# An antibody Fv against a Rap1a domain protein, edit by edit

The starting design is an antibody Fv modelled against a Rap1a immunity protein domain-containing protein from Gammaproteobacteria. It sits mainly on the target's helices, with the heavy chain making most of the contacts.

Target sequence: MKKIMLIAVLCFSTPFVFASGHDLLDEEACKETKEGIGYFLGVADYLFKENEKNNTRMQTEEERKANEEELLGGAIAFSQLAANYSTVYEVWCKD

Starting design: VH: QVQLVQSGAEVKKPGSSVKVSCKASGYSIKYFTMHWVRQAPGQGLEWMGIIYPYFDEAYYNQRFKGRVTITADESTSTAYMELSSLRSEDTAVYYCARGSVAIGSILYWGQGTLVTVSS VL: DIVMTQTPLSLSVTPGQPASISCRSSQSLLDSNGNNALHWYLQKPGQSPQLLIYKASNRLSGVPDRFSGSGSGTDFTLKISRVEAEDVGVYYCMQTLQTPSTFGQGTKLEIK

The two are predicted to dock like this:
Amino acid sequence: MKKIMLIAVLCFSTPFVFASGHDLLDEEACKETKEGIGYFLGVADYLFKENEKNNTRMQTEEERKANEEELLGGAIAFSQLAANYSTVYEVWCKD
Amino acid sequence: QVQLVQSGAEVKKPGSSVKVSCKASGYSIKYFTMHWVRQAPGQGLEWMGIIYPYFDEAYYNQRFKGRVTITADESTSTAYMELSSLRSEDTAVYYCARGSVAIGSILYWGQGTLVTVSS
Amino acid sequence: DIVMTQTPLSLSVTPGQPASISCRSSQSLLDSNGNNALHWYLQKPGQSPQLLIYKASNRLSGVPDRFSGSGSGTDFTLKISRVEAEDVGVYYCMQTLQTPSTFGQGTKLEIK
Repeated sequence: MKKIMLIAVLCFSTPFVFASGHDLLDEEACKETKEGIGYFLGVADYLFKENEKNNTRMQTEEERKANEEELLGGAIAFSQLAANYSTVYEVWCKD
Repeated sequence: QVQLVQSGAEVKKPGSSVKVSCKASGYSIKYFTMHWVRQAPGQGLEWMGIIYPYFDEAYYNQRFKGRVTITADESTSTAYMELSSLRSEDTAVYYCARGSVAIGSILYWGQGTLVTVSS
Repeated sequence: DIVMTQTPLSLSVTPGQPASISCRSSQSLLDSNGNNALHWYLQKPGQSPQLLIYKASNRLSGVPDRFSGSGSGTDFTLKISRVEAEDVGVYYCMQTLQTPSTFGQGTKLEIK
């Protein structure tokens, strides 16, 4: 499970990995899914906060926009991953 | 300001090892991938491997299987690449480079470290 | 491994004239999100590589608009509408669809 999440980030793509078979949702899989959600939210929170700092730095508007492109783009991507994996958890891990 | 500063040039003998450091500043190393890429003199770019510091997991180009170790130390904000059993063909500039999920590729590069393996 | 093939390997261009560099991959670079995992880098003499174009066609902020990328699947092109002296260096395409990430051989751009 951890390696499946790592592979998604490793290849610079943000694929949605949905259960195509059965029992990706055993107790260990559900625990790892929940931990992954926490990680994605942690990264998103960090990136949003870094963009707030980017908005107050002494720099050109061109520099600010370039940094914003990466920081907000990343924050949104990790927020979407967190939301998608939360949906998987809600559907397949809650009684 | 994202900045990657690598350790200085090295001259090594065949059969020895080299460990290149890459100090990151301007961001938290924990949340980003770090790649290692090398370039032999007059030649193109060759991807060596990647580390995910949050998970302490590294993945390697099979061409280097068994000879490359990539690590990261969050407390010093430093990534490392160690290449063992050096050969003259390993003479190259070695780069650390930070990935970006938003970009989907490498965005920031270190200045490079020349490693010369002399027989 | 995905093989990346660049053509030409060398270009000599009169200032102000256009330039075009082709990159072909041994398999499709479309990812599951519909993005092409193909990127263009410039390495100026004595410098580290720098990103120009990501995901085939997106120009990084701060890169002059004379640079453009196009293509999808296996065939990609980098165009410079009007070459300037600071454009000298070696251009690389790179795929990030799967590990190991791989680069084209490079295209050296020189001014006539």

The structures and binding effects described here may be plausible, but all are computed and none is measured. Binder residues carry H: for the heavy chain or L: for the light chain, and target residues have no prefix. Numbering is sequential along each chain.

In CDR-H1, H:S28, H:Y31 and H:F32 cover a hydrophobic patch formed by V43, Y46 and L47. In CDR-H2, H:Y52 lies against L6, V9 and L10, while H:Y54 and H:F55 meet Y39. CDR-H3 faces more acidic ground: H:R98 forms a salt bridge with E70, and H:S100 hydrogen-bonds to the same glutamate. Nearby, H:V101 touches F78 and H:A102 rests against E70 and G73. The light chain adds hydrogen bonds to E69 from L:Y54 and L:S61.

Each variant is compared with the reference, the best design so far, which at first is the starting design.

## H:S105Y

H:S105Y is predicted to weaken binding greatly. The CDR-H3 serine only grazes F12, and the tyrosine variant cannot be placed reliably on the target. The ring may be too bulky for this site, though there are no new contacts to confirm that. The serine stays.

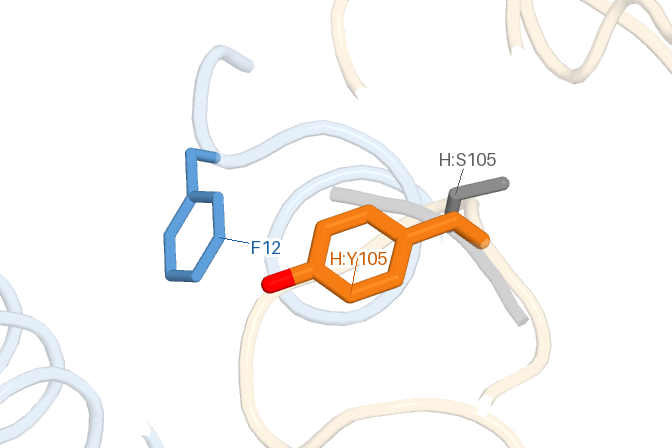
H:S105Y beside F12, with the old side chain gray, the new one orange and target residues blue, as in all the close-ups. Only one of the repeated predictions is pictured each time, with dashes for its possible hydrogen bonds; the discussion ignores those that don't recur across predictions.

## H:S28T, H:E57D and H:Y59W

Together, H:S28T, H:E57D and H:Y59W leave predicted binding about the same. The threonine keeps the backbone hydrogen bond to Y46 and adds another bond to it. In CDR-H2, where the old residues only brush K3 and L6, the aspartate meets L6 and the tryptophan covers L6 and L10. Extra contacts need not bring a net benefit, and these edits are dropped.

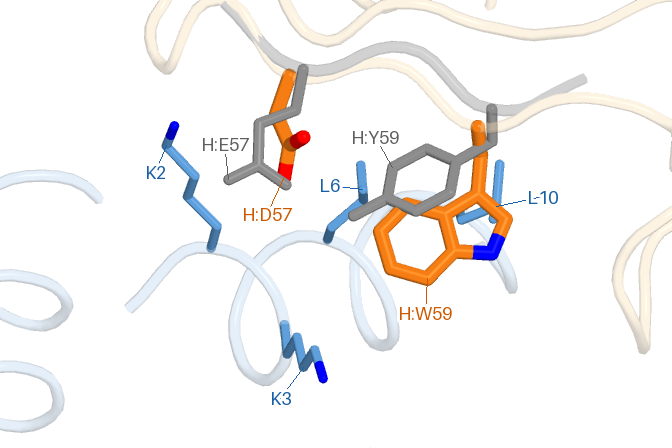
H:Y59W and H:E57D with K2, K3, L6 and L10.

## H:Y54E

The H:Y54E variant performs on a par with the reference in silico. Glutamate lies against Y39 as tyrosine does, so its methylene groups may stand in for the ring in this setting. The reference is unchanged.

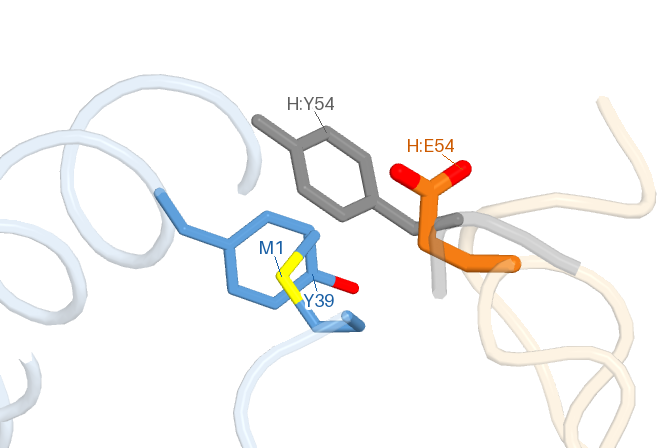
H:Y54E with M1 and Y39.

## H:I103Y

H:I103Y is predicted to strengthen binding. Isoleucine makes no lasting contact from this CDR-H3 position, whereas tyrosine lies along E69 and E70 and hydrogen-bonds to E69. The gain probably reflects how well tyrosine suits glutamates: its ring can cover their carbon stems while its hydroxyl donates to a carboxylate. Although L:S61 loses its bond to E69, this variant becomes the reference.

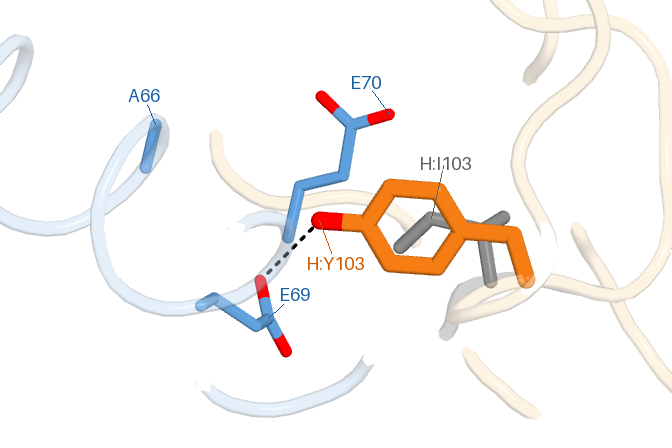
H:I103Y with A66, E69 and E70.

## H:F55M, H:A102Y and L:D31H

Combining H:F55M, H:A102Y and L:D31H gives a far poorer predicted binder. In the reference, H:F55 touches M5 and Y39, H:A102 touches E70 and G73, and L:D31 touches S13. The variant has no dependable modelled placement. Crowding by tyrosine where alanine sits against the helix is a reasonable suspicion, but any of the edits could be responsible. None is kept.

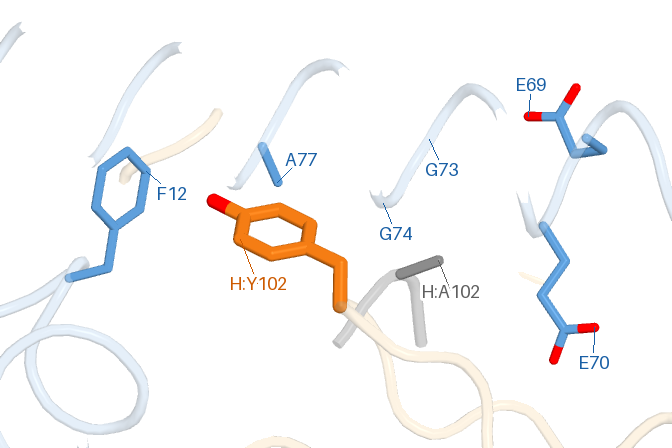
H:A102Y with nearby target residues, including E70, G73 and G74.

## H:S105A

H:S105A makes no appreciable difference to predicted binding. Neither serine nor alanine holds a contact with the target here, which suggests that the hydroxyl is dispensable. The reference keeps serine.

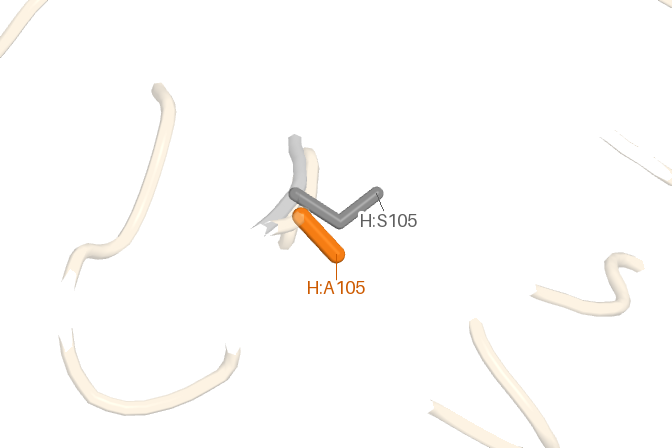
H:S105A, with no target residue near enough to be drawn.

## H:S28N, H:S105A and L:S61T

With H:S28N, H:S105A and L:S61T, the design outperforms the reference in silico. Asparagine preserves serine's contact and backbone hydrogen bond with Y46, and alanine stays clear of the target. In CDR-L2, threonine keeps the A66 contact and restores the hydrogen bond to E69, perhaps because its branched side chain orients the hydroxyl.

Since H:S105A alone is neutral, the other edits are likelier contributors, but their effects cannot be separated. All three pass into the new reference.

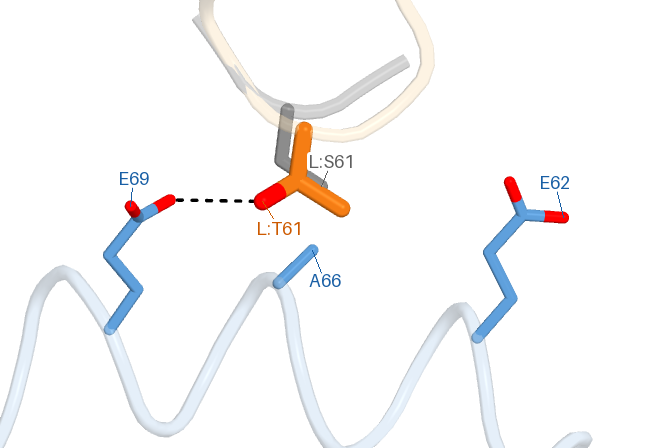
L:S61T with E62, A66 and E69.

## H:Y52F

Predicted binding holds steady with H:Y52F. Phenylalanine keeps tyrosine's contacts with L6 and V9 and adds M5, so the ring alone seems adequate for this nonpolar stretch. Elsewhere, H:V101 gains L47 while H:S100 loses its hold on E70. The edit is not adopted.

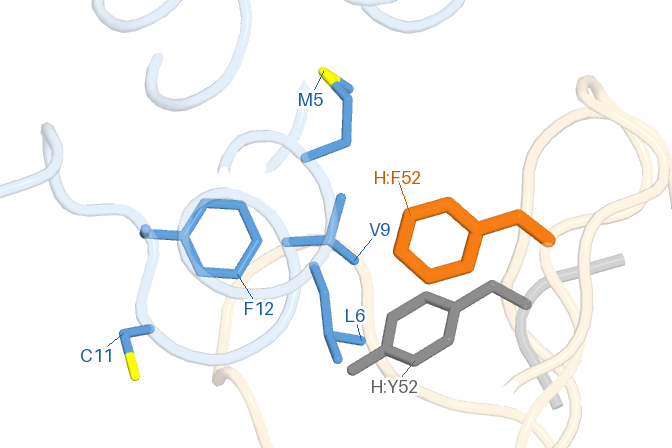
H:Y52F with M5, L6, V9, C11 and F12.

## L:S32I

L:S32I yields a comparable predicted binder. The CDR-L1 serine skims S13, while isoleucine leans on P15 in the same target loop. This hydrophobic pairing apparently adds little, and serine is retained.

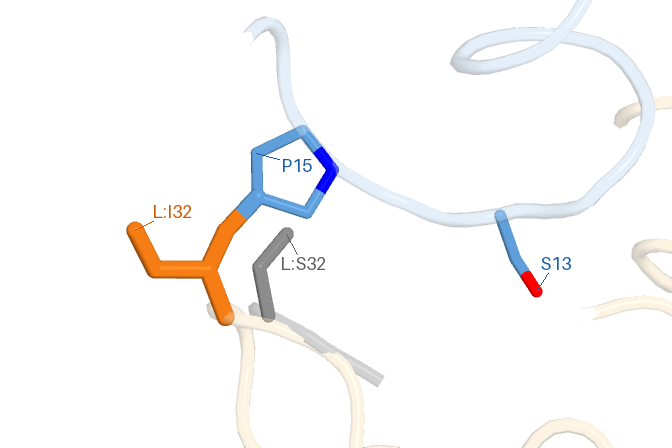
L:S32I with S13 and P15.

## H:V101P

H:V101P is predicted to boost binding. Valine touches V9 and F78, whereas proline keeps F78 and exchanges V9 for G74. Glycine leaves room on a helix for a compact ring, and proline may also hold CDR-H3 in a suitable shape. Farther away, H:Y31 gains G42 and H:Y59 gains M1, so the benefit may be spread across the interface. This variant becomes the reference.

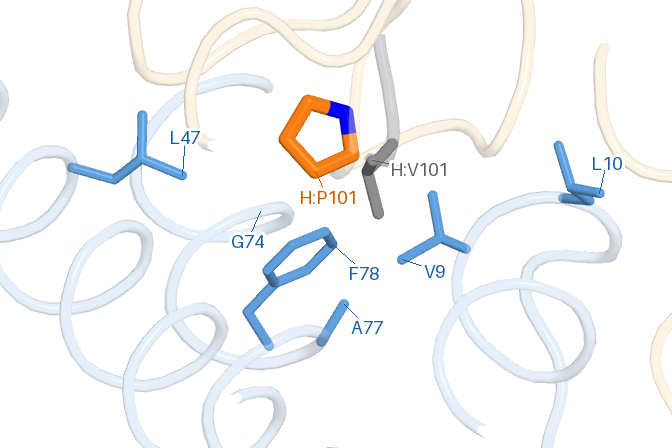
H:V101P with nearby target residues, including V9, G74 and F78.

## H:N28G, H:Y59L and H:G104A

The variant carrying H:N28G, H:Y59L and H:G104A underperforms in silico. Glycine keeps the backbone bond to Y46 but lacks asparagine's packing against it. Leucine holds L6 without reaching M1 as tyrosine does, and H:A104, like the glycine it replaces, makes no persistent contact. Reduced packing may explain the decline, even though H:Y31 gains Y39, but no single edit can be blamed. All are discarded.

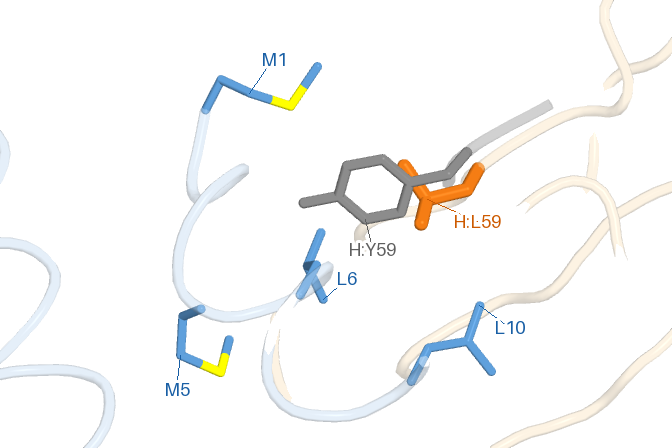
H:Y59L with M1, M5, L6 and L10.

## H:Y52H

H:Y52H is predicted to diminish binding. In this reference, tyrosine touches V9 and hydrogen-bonds to its backbone. Histidine still touches V9 but bonds to Y39 instead. H:Y103 gains a bond to the E70 backbone, while the binder's contacts with G42, M1 and G74 disappear.

Because phenylalanine is tolerated in an earlier reference, the smaller, more polar ring is a likelier cause than the missing hydroxyl. Tyrosine stays.

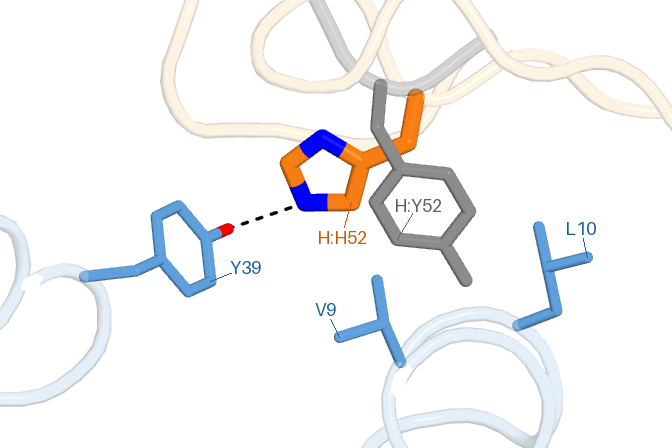
H:Y52H with V9, L10 and Y39.

## H:S100H

H:S100H produces a much poorer predicted binder. Serine hydrogen-bonds to E70, and histidine, while still touching that residue, bonds to its backbone instead. Contacts with G42, M1 and G74 are lost, although H:P101 gains L47 and L:Y54 bonds to E69. The larger side chain may disturb both the local bonding and the seating of the Fv. The edit is rejected.

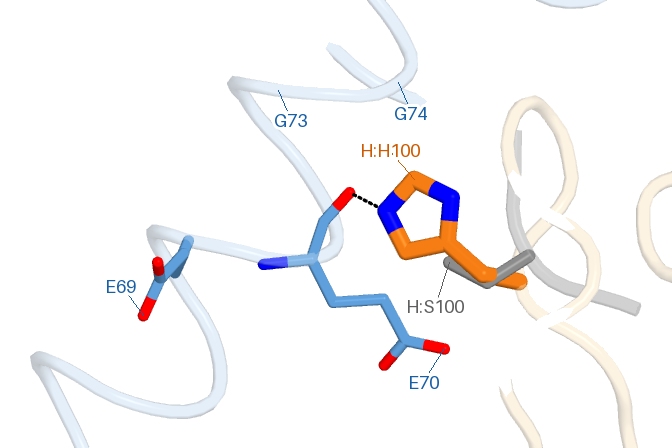
H:S100H with E69, E70, G73 and G74.

## H:N28A, H:P101V and H:A102D

As a set, H:N28A, H:P101V and H:A102D are predicted to weaken binding sharply. H:A28 preserves the Y46 contacts, but valine only grazes G74 and F78, where proline sits closely. H:D102 meets G73 and G74 in place of alanine's E70 and G73, and H:S100 loses E70 altogether. Repulsion between the new aspartate and the acidic helix is plausible, though its share cannot be separated from that of the other edits. The reference stands.

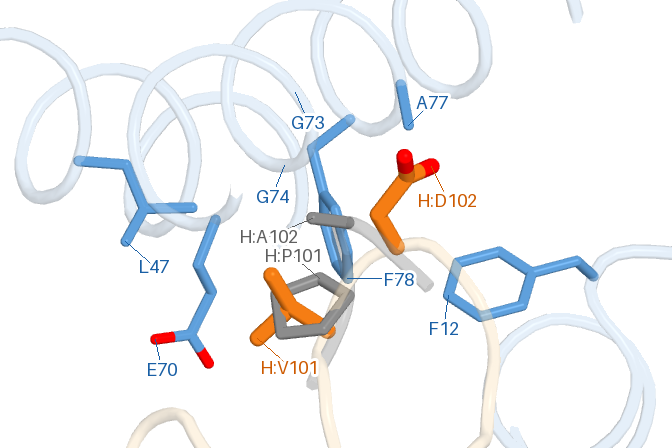
H:A102D and H:P101V with nearby target residues, including E70, G73, G74 and F78.

## H:Y54L

With H:Y54L, the design underperforms in silico. Leucine still meets Y39, but H:Y31 loses G42, H:Y59 loses M1 and L:D31 loses S13. These scattered losses suggest a shift in the overall fit, and the edit is not kept.

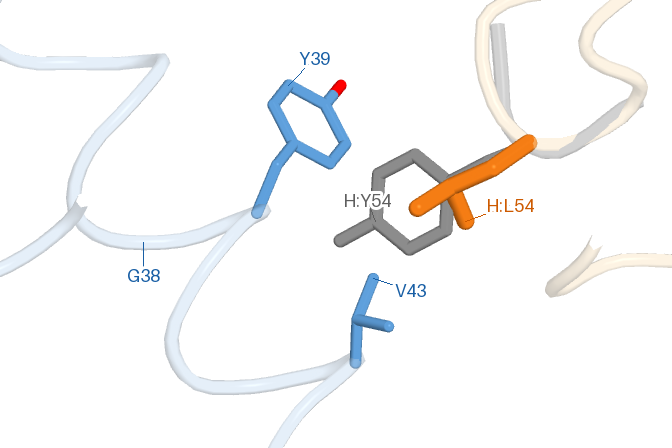
H:Y54L with G38, Y39 and V43.

## H:Y27V

H:Y27V leaves predicted binding essentially unchanged. Both residues only brush Y46, consistent with a peripheral role for this CDR-H1 position. H:P101 trades G74 for V43 and L47, and H:Y59 loses M1, so those lost contacts do not always signal a poorer design. The reference remains as it is.

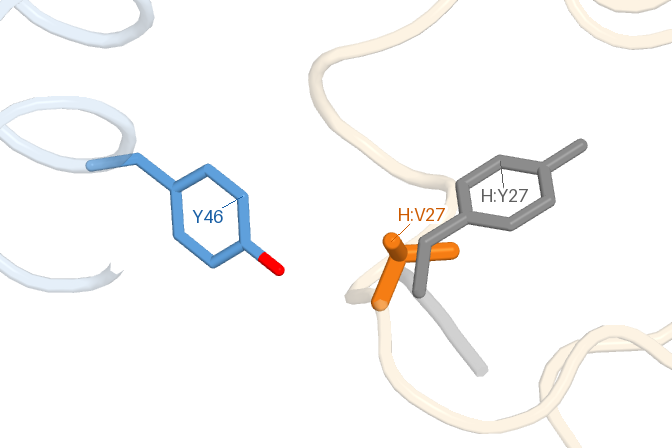
H:Y27V beside Y46.

## H:Y54Q

H:Y54Q is predicted to diminish binding severely. Glutamine keeps tyrosine's contact with Y39, while the contacts with G42 and M1 elsewhere lapse. Loss of the ring is an incomplete explanation, because similarly shaped glutamate is tolerated in the starting design. The contacts do not account for so large a drop. Tyrosine is retained.

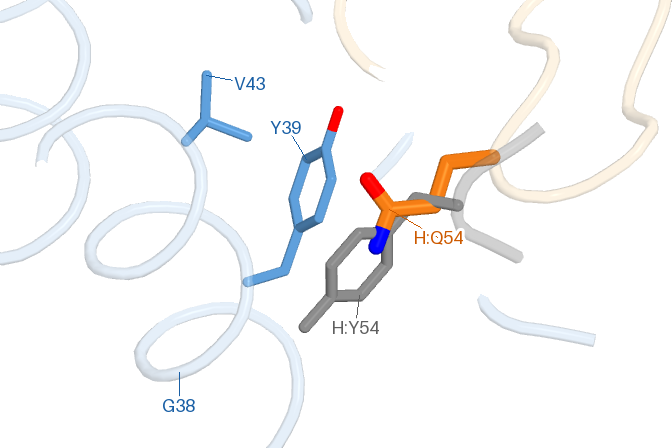
H:Y54Q with G38, Y39 and V43.

## H:Y31F, H:Y54H and L:S32Y

The combination of H:Y31F, H:Y54H and L:S32Y underperforms by a wide margin in silico. Phenylalanine keeps V43 and Y46 but loses G42, and histidine remains against Y39. L:Y32 touches T14 and P15 but lacks the bond to the T14 backbone that serine makes in this reference. H:P101 also loses G74. Several losses may add up here, and none of the edits is carried forward.

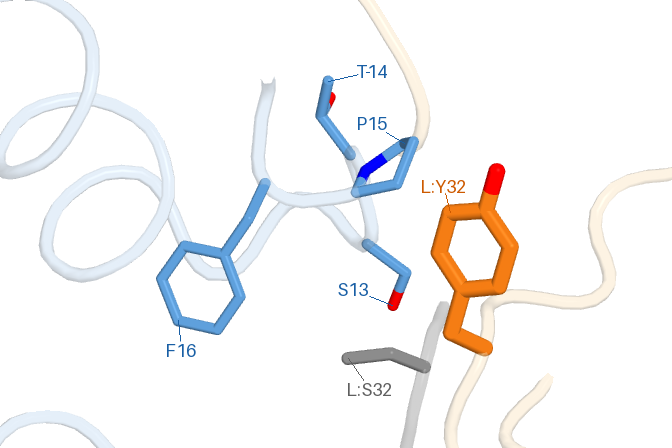
L:S32Y with S13, T14, P15 and F16.

## The final design

The best design overall is the reference established by H:V101P. It carries H:S28N, H:V101P, H:I103Y, H:S105A and L:S61T and is a far better predicted binder than the start, although its interface is modelled with only moderate confidence.

Final design: VH: QVQLVQSGAEVKKPGSSVKVSCKASGYNIKYFTMHWVRQAPGQGLEWMGIIYPYFDEAYYNQRFKGRVTITADESTSTAYMELSSLRSEDTAVYYCARGSPAYGAILYWGQGTLVTVSS VL: DIVMTQTPLSLSVTPGQPASISCRSSQSLLDSNGNNALHWYLQKPGQSPQLLIYKASNRLTGVPDRFSGSGSGTDFTLKISRVEAEDVGVYYCMQTLQTPSTFGQGTKLEIK

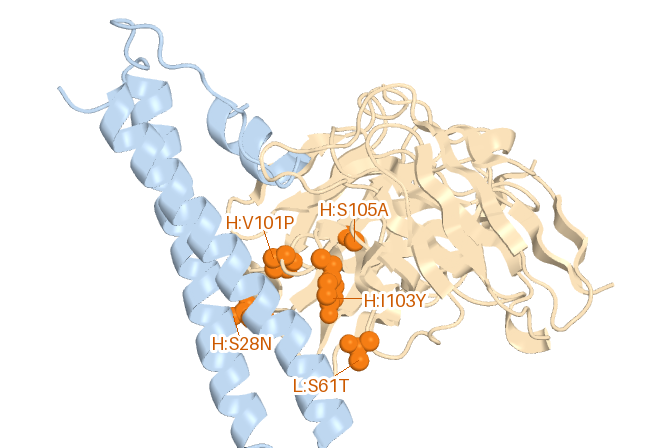
The whole final complex, with the target pale blue, the binder pale orange and the side chains that differ from the start as orange spheres.

## What this target wants from a binder

At E69 and E70, the predictions favor hydrogen-bond donors and a complementary charge. H:R98 and H:S100 engage E70, while H:Y103 and L:T61 engage E69. Along the adjoining G73, G74 and F78 surface, they favor compact side chains such as H:P101 and H:A102. The evidence is clearest for H:Y103 and H:P101, each of which improves predicted binding as a single edit.

On the hydrophobic surfaces, the favored design uses aromatic rings: H:Y31 and H:F32 around V43, Y46 and L47, H:Y54 and H:F55 at Y39, and tyrosine or phenylalanine at H:52 against V9. Tyrosine is the safest choice at H:54, although the tolerance of glutamate in the starting design remains unexplained.

The predictions argue against bulky residues at H:100 and H:105, histidine at H:52, and leucine or glutamine at H:54. Large or acidic residues at H:102 also look risky, though that evidence comes only from combined edits. Added hydrophobic contact at H:59 or L:32 brings no evident predicted gain, so the fit of CDR-H3 against the acidic helix deserves attention first.